# Shaping a nanobody against AlpA

A tryptophan, set in a helix rich in acidic side chains, marks the site this nanobody faces on the prophage CP4-57 regulatory protein (AlpA) from Halomonas. All structures and outcomes here are computed, not measured, and real binding may differ.

Target sequence: MADPTRAATTGGNDTTAPEKQSASNAWHAWLSVKQLASRYGAHEATIWRWSREGRFVQPVKLAGNLTRWSLSDVESWEQAQREASA

Starting nanobody: QVQLQESGGGLVQAGGSLRLSCTTSGFTDSIGLMSWFRQAPGEEREFVGAIITRFGNTYYADSVKGRFTISRDNAKNTFYLQMNSLKTEDTAVYYCAALEINSARGTKSRYWGQGTQVTVSS

The predicted pose of the binder on its target:
């Protein structure tokens, strides 16, 4: 079962450079569970479980039960994992 | 101009408590993460803990877990490191470090304070 700490470590080493895909969609600033599953190479159920357990970013519920994760929160979480692992 | 200013350092006896402050100014984008690091003479800079600002999730190095607490006061643009049950090995210069995120540009910038000295005497 994927560990969010290990998934963040395997998500690449991004020090300050903008990511091309993120830059092309930067004004949206939100990620779906599908996008997060792809980002970490995990199943969608894993993303939901990590958030439910408080080990990952908490999503925001928008109108119509649309659930999204803030890109800035995700990037902050990733940086925290890198710092705690160093 | 972005600035981080640490304060609250000083001399304290072992077993005592101290609260450090990190006051922020000049940020044009959101601070996504605020981290605390420390460095003792002749040692590498060491992670102490961090807070994800939006949701308040906190992370701590094992050496300080249960003794140190990170918090923030949104109204004052200030982050705190509450240090309890201090030990002589906690003696170091303490730094705060902010991660500024510009989601519209897809960029991240790291800023460091100048540090504040904490000395724990036996």
């Amino acid at each position: 079962m994927a560990d969010p700490t290990r998934a963040a470590t395997t998500g690449g080493n991004d020090t300050t450079a903008p990511e091309k895909q993120s830059a092309s969609n930067a004004w949206h600033a939100w990620l779906s569970v599908k996008q997060l599953a792809s980002r970490y190479g995990a199943h969608e159920a894993t993303i939901w479980r990590w958030s439910r357990e408080g080990r990952f970013v908490q999503p925001v519920k928008l109108a119509g039960n649309l659930t999204r994760w803030s890109l800035s929160d995700v990037e902050s979480w990733e940086q925290a994992q890198r710092e705690a692992s160093a | 101009q972005v600035q981080l200013q640490e304060s609250g350092g000083g001399l304290v006896q072992a077993g005592g408590s101290l609260r450090l402050s990190c006051t922020t100014s000049g940020f044009t984008d959101s601070i996504g993460l605020m981290s605390w690091f420390r460095q003792a003479p002749g040692e590498e800079r060491e992670f102490v803990g961090a807070i994800i600002t939006r949701f308040g999730n906190t992370y701590y190095a094992d050496s300080v877990k249960g003794r140190f607490t990170i918090s923030r006061d949104n109204a004052k643009n200030t982050f705190y490191l509450q240090m309890n049950s201090l030990k002589t090995e906690d003696t170091a210069v303490y730094y705060c470090a902010a991660l500024e995120i510009n989601s519209a540009r897809g960029t991240k910038s790291r800023y460091w304070g100048q540090g504040t000295q904490v000395t724990v005497s036996s």

Numbering runs sequentially along each chain, not by an antibody scheme. All swaps are in the binder, whose binding loops are CDR1, CDR2 and CDR3.

## 1. I52A, R105I

Problem: In CDR2, I52 rests against target S76 and W77; in CDR3, R105 grazes target A23. What do these swaps do?

Solution: Computed binding goes down, and the variant cannot be placed reliably. Alanine may be too small to cover the tryptophan, though neither swap is tested alone.

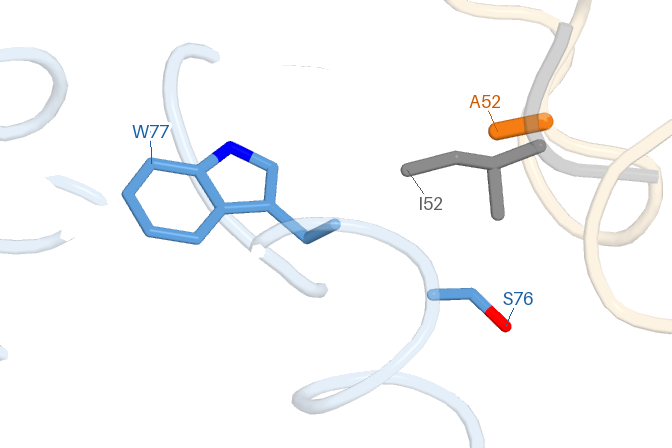
I52A near target S76 and W77, with the old side chain gray, the new one orange and target residues blue. Only one of the repeated predictions is pictured each time, with dashes for its possible hydrogen bonds; the text counts only contacts that most of the models share.

## 2. R54D, Y59F, S103Y, A104Y

Problem: R54 forms a salt bridge with target D73, Y59 meets target A80, and S103 and A104 brush target A26. How does this variant fare?

Solution: It is predicted to diminish binding, and its position is uncertain. One plausible cause is repulsion between the new aspartate and target D73.

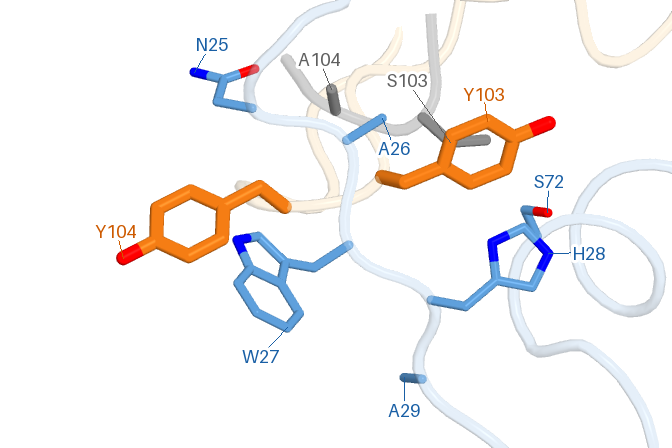
S103Y and A104Y near target A26, A29 and S72.

## 3. I52L, A104R, R105L, K108L

Problem: I52 contacts target S76 and W77, A104 and R105 barely reach AlpA, and K108 lies against target E75. What if all four change?

Solution: Computed binding goes down sharply. With no dependable structure, the contacts cannot say why.

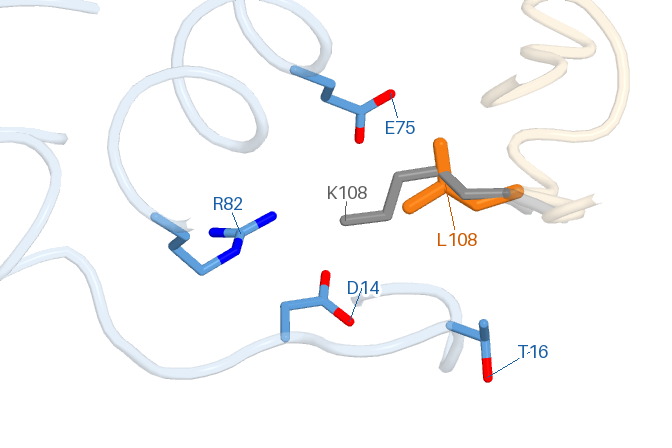
K108L near target E75 and R82.

## 4. L33T, A104V, R105Q, G106W

Problem: CDR1's L33 covers target Q79 and A80, while binder positions 104 to 106 touch little. Do these swaps help?

Solution: They are predicted to diminish binding greatly, leaving no clear arrangement. Threonine may lose hydrophobic contact, or replacing glycine may strain CDR3.

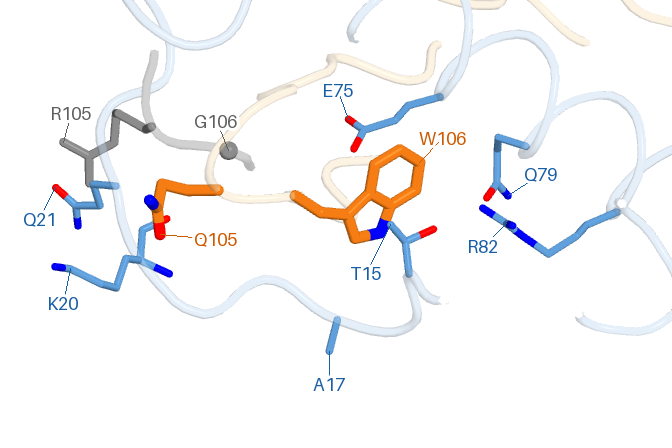
G106W and R105Q near target E75, Q79 and R82.

## 5. Y59F, R105Y, T107L, K108V

Problem: Y59 touches target A80 and K108 target E75; R105 and T107 are mostly free. Do more hydrophobic side chains suit these positions?

Solution: Computed binding goes far down, without a trustworthy pose. Losing the positive charge beside target E75 may contribute.

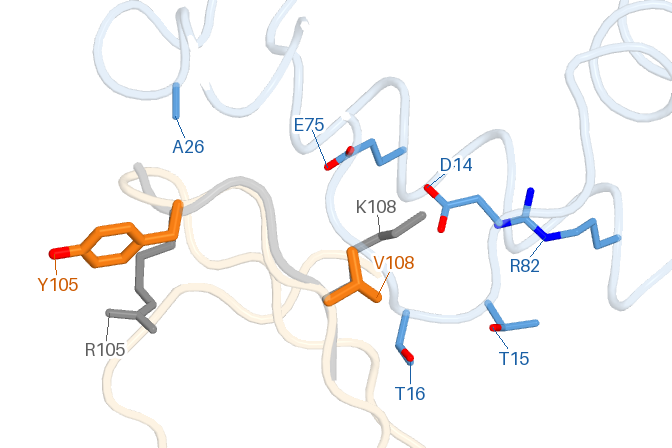
K108V and R105Y near target A26, E75 and R82.

## 6. N57Y

Problem: CDR2's N57 skims G54 and F56 in a target loop. What does tyrosine do here?

Solution: It is predicted to boost binding, giving the best design so far. Y57 lies against both residues and hydrogen-bonds to target Q58 and the F56 backbone. Its longer reach apparently outweighs a hydrogen bond lost between binder G32 and target S76 as the nanobody shifts.

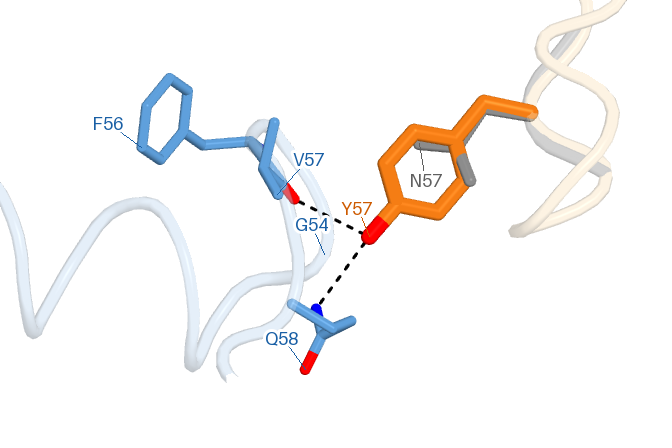
N57Y near target G54, F56 and Q58.

## 7. Y57N, A104R

Problem: Y57 holds that target loop, and A104 grazes target N25. What follows from asparagine and arginine in their places?

Solution: Computed binding goes down. N57 makes only a hydrogen bond to the target's G54 backbone, and R104 finds no steady partner. The missing ring is the likelier cause.

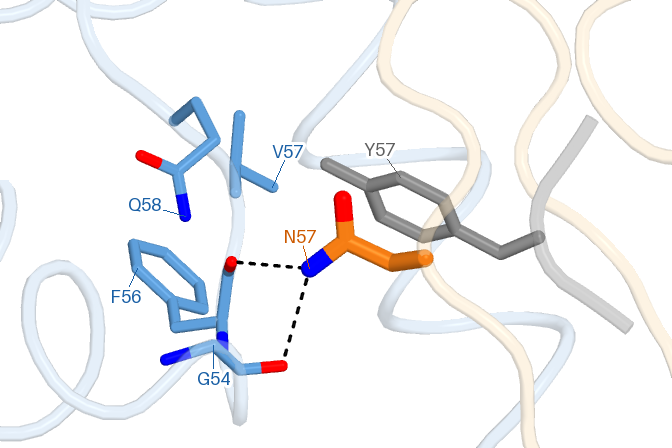
Y57N near target G54, F56 and Q58.

## 8. I52L, L99W

Problem: I52 now touches target S76, W77 and A80, and CDR3's L99 meets target Q79. How does reshaping these hydrophobic contacts work out?

Solution: Computed binding goes up, and both swaps are kept. L52 retains target S76 and W77, W99 spans target S76 and Q79, and binder K108 gains a salt bridge to target E75. The broad ring may cover the helix better, though the swaps share the credit.

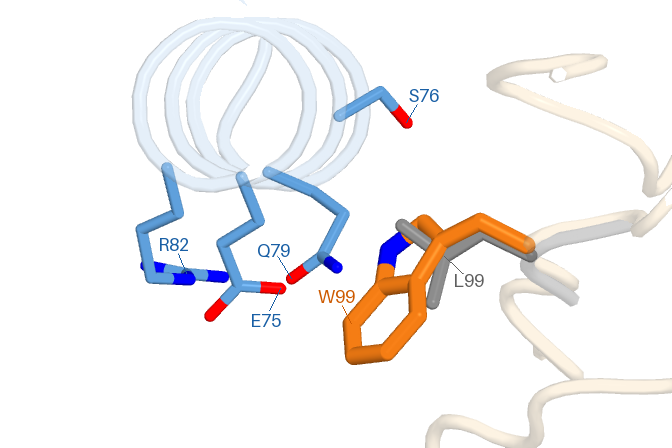
L99W near target S76 and Q79.

## 9. K108R, R110H

Problem: CDR3's K108 and R110 form salt bridges with target E75 and E83, respectively. Does replacing them matter?

Solution: Computed binding holds about level, and neither swap is kept. Both bridges vanish, while binder I101 gains contact with target E75 and S76, perhaps compensating.

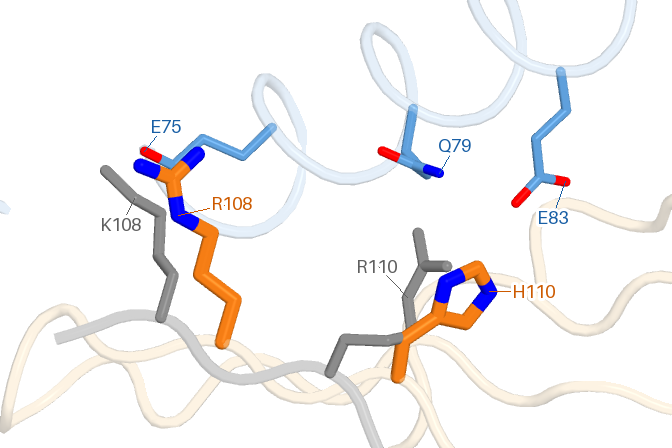
K108R and R110H near target E75 and E83.

## 10. G32K, T53V, N102D, K108R

Problem: G32 brushes target S76, T53 has no steady partner, N102 grazes target W27, and K108 pairs with target E75. What does this combination do?

Solution: It is predicted to boost binding and becomes the best design so far. K32 leans on target S76, V53 stays free, and D102 skims target S72. R108 keeps the salt bridge despite nearing the positive target R82. Added helix contact may help, but no swap is isolated.

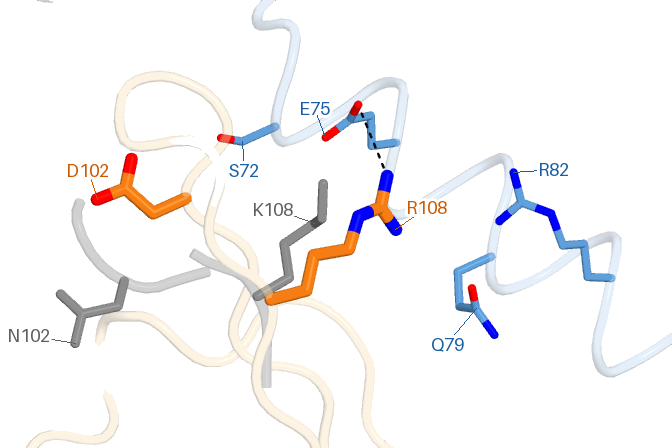
K108R and N102D near target S72, E75 and R82.

## 11. Y57N, R108E

Problem: Y57 engages target G54, F56 and Q58, while R108 pairs with target E75. What if the ring goes and the charge reverses?

Solution: Computed binding goes down steeply, and no reliable placement emerges. The variant probably loses its loop contacts while repelling target E75.

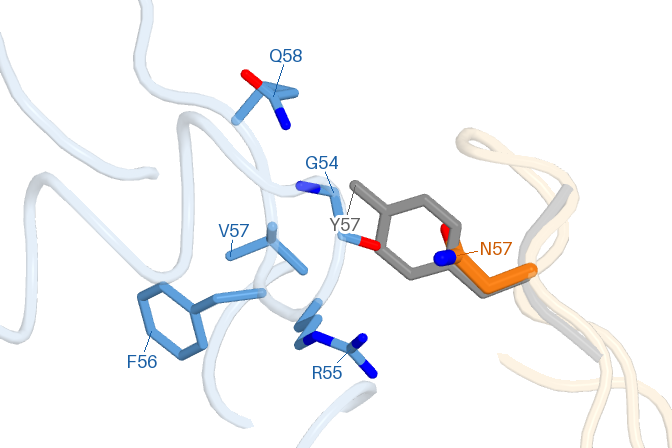
Y57N near target G54, F56 and Q58.

## 12. I101S, R105N, R108Y, S109G

Problem: I101 covers target S72, E75 and S76, R108 bridges to target E75, and R105 and S109 touch only lightly. How does this CDR3 fare?

Solution: It is predicted to diminish binding. S101 barely reaches the helix and the other new residues lack steady contacts, suggesting that lost packing and charge pairing are costly.

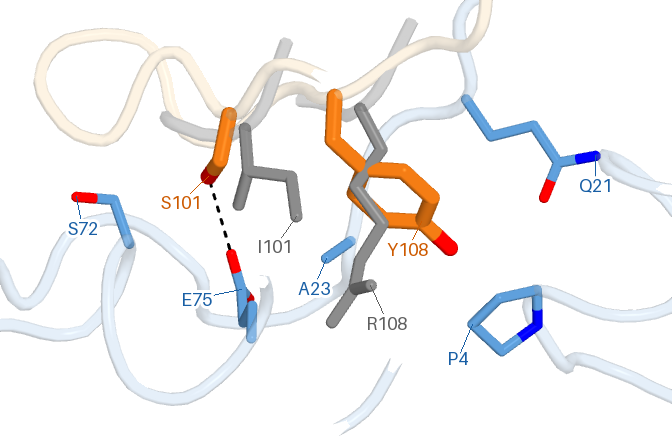
R108Y and I101S near target S72 and E75.

## 13. F55Y, Y59L

Problem: CDR2's F55 sits against target V57, Q58 and D73, and Y59 against target A80. What comes of changing these aromatics?

Solution: Computed binding goes far down. Y55 adds hydrogen bonds to target D73 and the Q58 backbone, and L59 also reaches target Q81 and A84. However, binder Y57 loses target F56, and binder K32 loses target S76. The shift may cost more than the new contacts return.

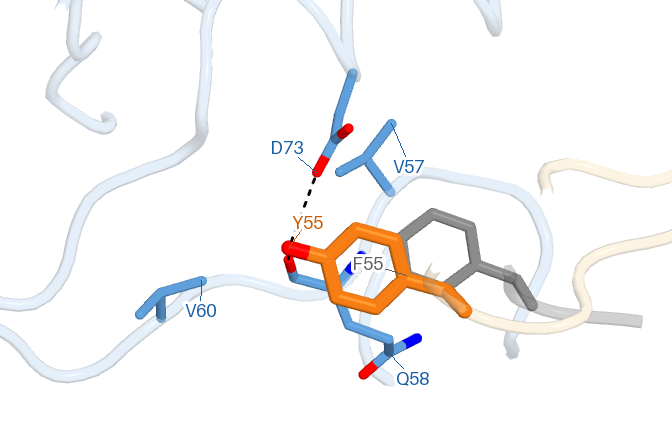
F55Y near target V57, Q58 and D73.

## 14. L33P, S103N

Problem: L33 covers target Q79 and A80. S103 now nestles against target L71 and S72, hydrogen-bonding to S72 and E75. Do proline and asparagine fit?

Solution: The pair is predicted to diminish binding greatly, with no convincing pose. Proline may distort CDR1, and asparagine may crowd the serine's niche.

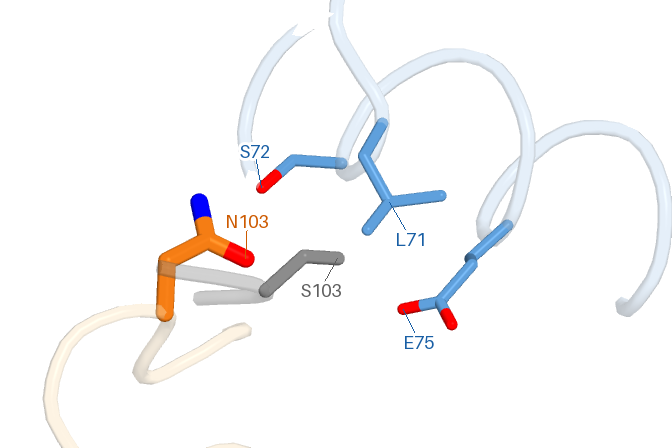
S103N near target L71, S72 and E75.

## 15. T107R

Problem: CDR3's T107 touches N13 in a target loop. What does a long, charged side chain change?

Solution: Computed binding is essentially unchanged, so threonine stays. R107 has no lasting contact, suggesting that this one contributes little.

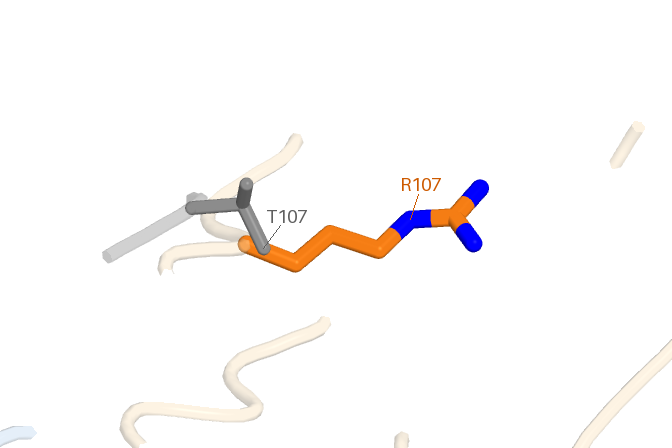
T107R, with no target residue close enough to draw.

## 16. L52I, Y57N

Problem: L52 rests on target S76 and W77, and Y57 on target G54 and F56. What if both revert?

Solution: Computed binding goes down sharply. I52 keeps the same partners, but N57 only hydrogen-bonds to the target's G54 backbone, and helix contacts loosen elsewhere. Variant 6 points to the lost tyrosine as a likely cause.

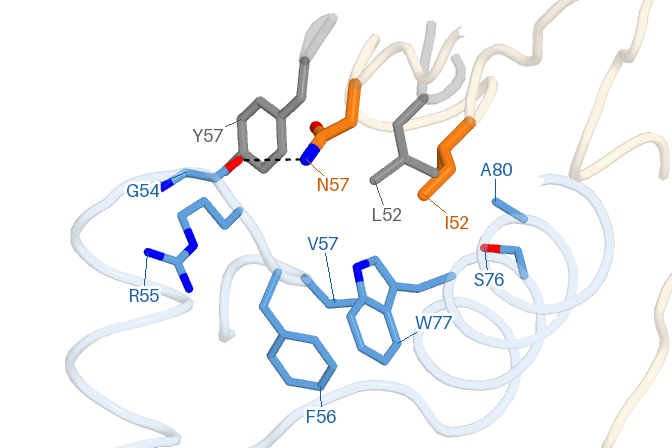
Y57N and L52I near target G54, F56, S76 and W77.

## 17. F55Q, S103Y, S109N, Y111H

Problem: F55 touches target V57, Q58 and D73, S103 hydrogen-bonds to target S72 and E75, and S109 and Y111 are largely free. Do these swaps help?

Solution: Together they are predicted to diminish binding. Q55 gains hydrogen bonds to target Q58 and D73, but Y103 lacks serine's bonds to target S72, and binder Y57 loses its loop packing. Those losses probably dominate.

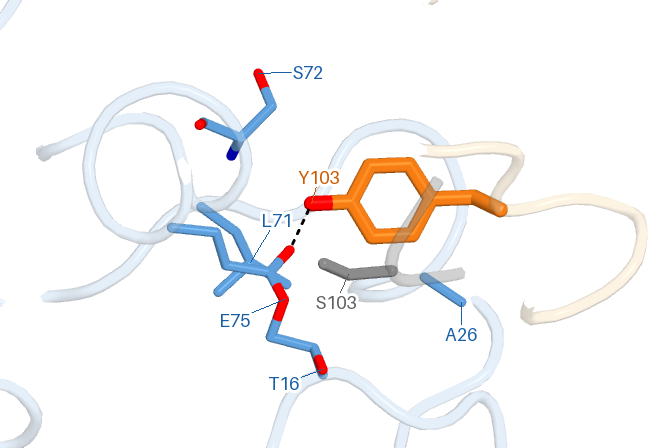
S103Y near target A26, S72 and E75.

## What this target wants

Variant 10 is the best overall, with computed binding far above the start and a moderately confident interface. It carries G32K, I52L, T53V, N57Y, L99W, N102D and K108R.

Final nanobody: QVQLQESGGGLVQAGGSLRLSCTTSGFTDSIKLMSWFRQAPGEEREFVGAILVRFGYTYYADSVKGRFTISRDNAKNTFYLQMNSLKTEDTAVYYCAAWEIDSARGTRSRYWGQGTQVTVSS

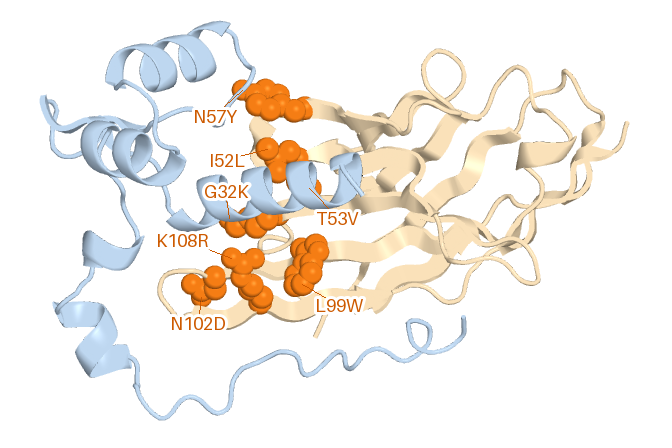
The final complex, with the target pale blue, the binder pale orange and changed side chains as orange spheres.

The predictions most clearly favor tyrosine at binder position 57, packing and hydrogen-bonding against the target's G54–Q58 loop. Evidence elsewhere comes mostly from combined swaps. It favors hydrophobic cover of the target helix by binder L33, L52, W99 and I101, aromatic F55 and Y59 alongside, and a small, polar S103 beside target S72.

Positive side chains at binder positions 54 and 108 suit target D73 and E75. Binder S35, R110 and framework F37 and F47 surround target E83, although the R110 salt bridge appears dispensable.

The predictions discourage acids facing the target's acids, shrinking the hydrophobic anchors, enlarging binder S103, and gaining hydrogen bonds at the expense of binder Y57's hold on the loop.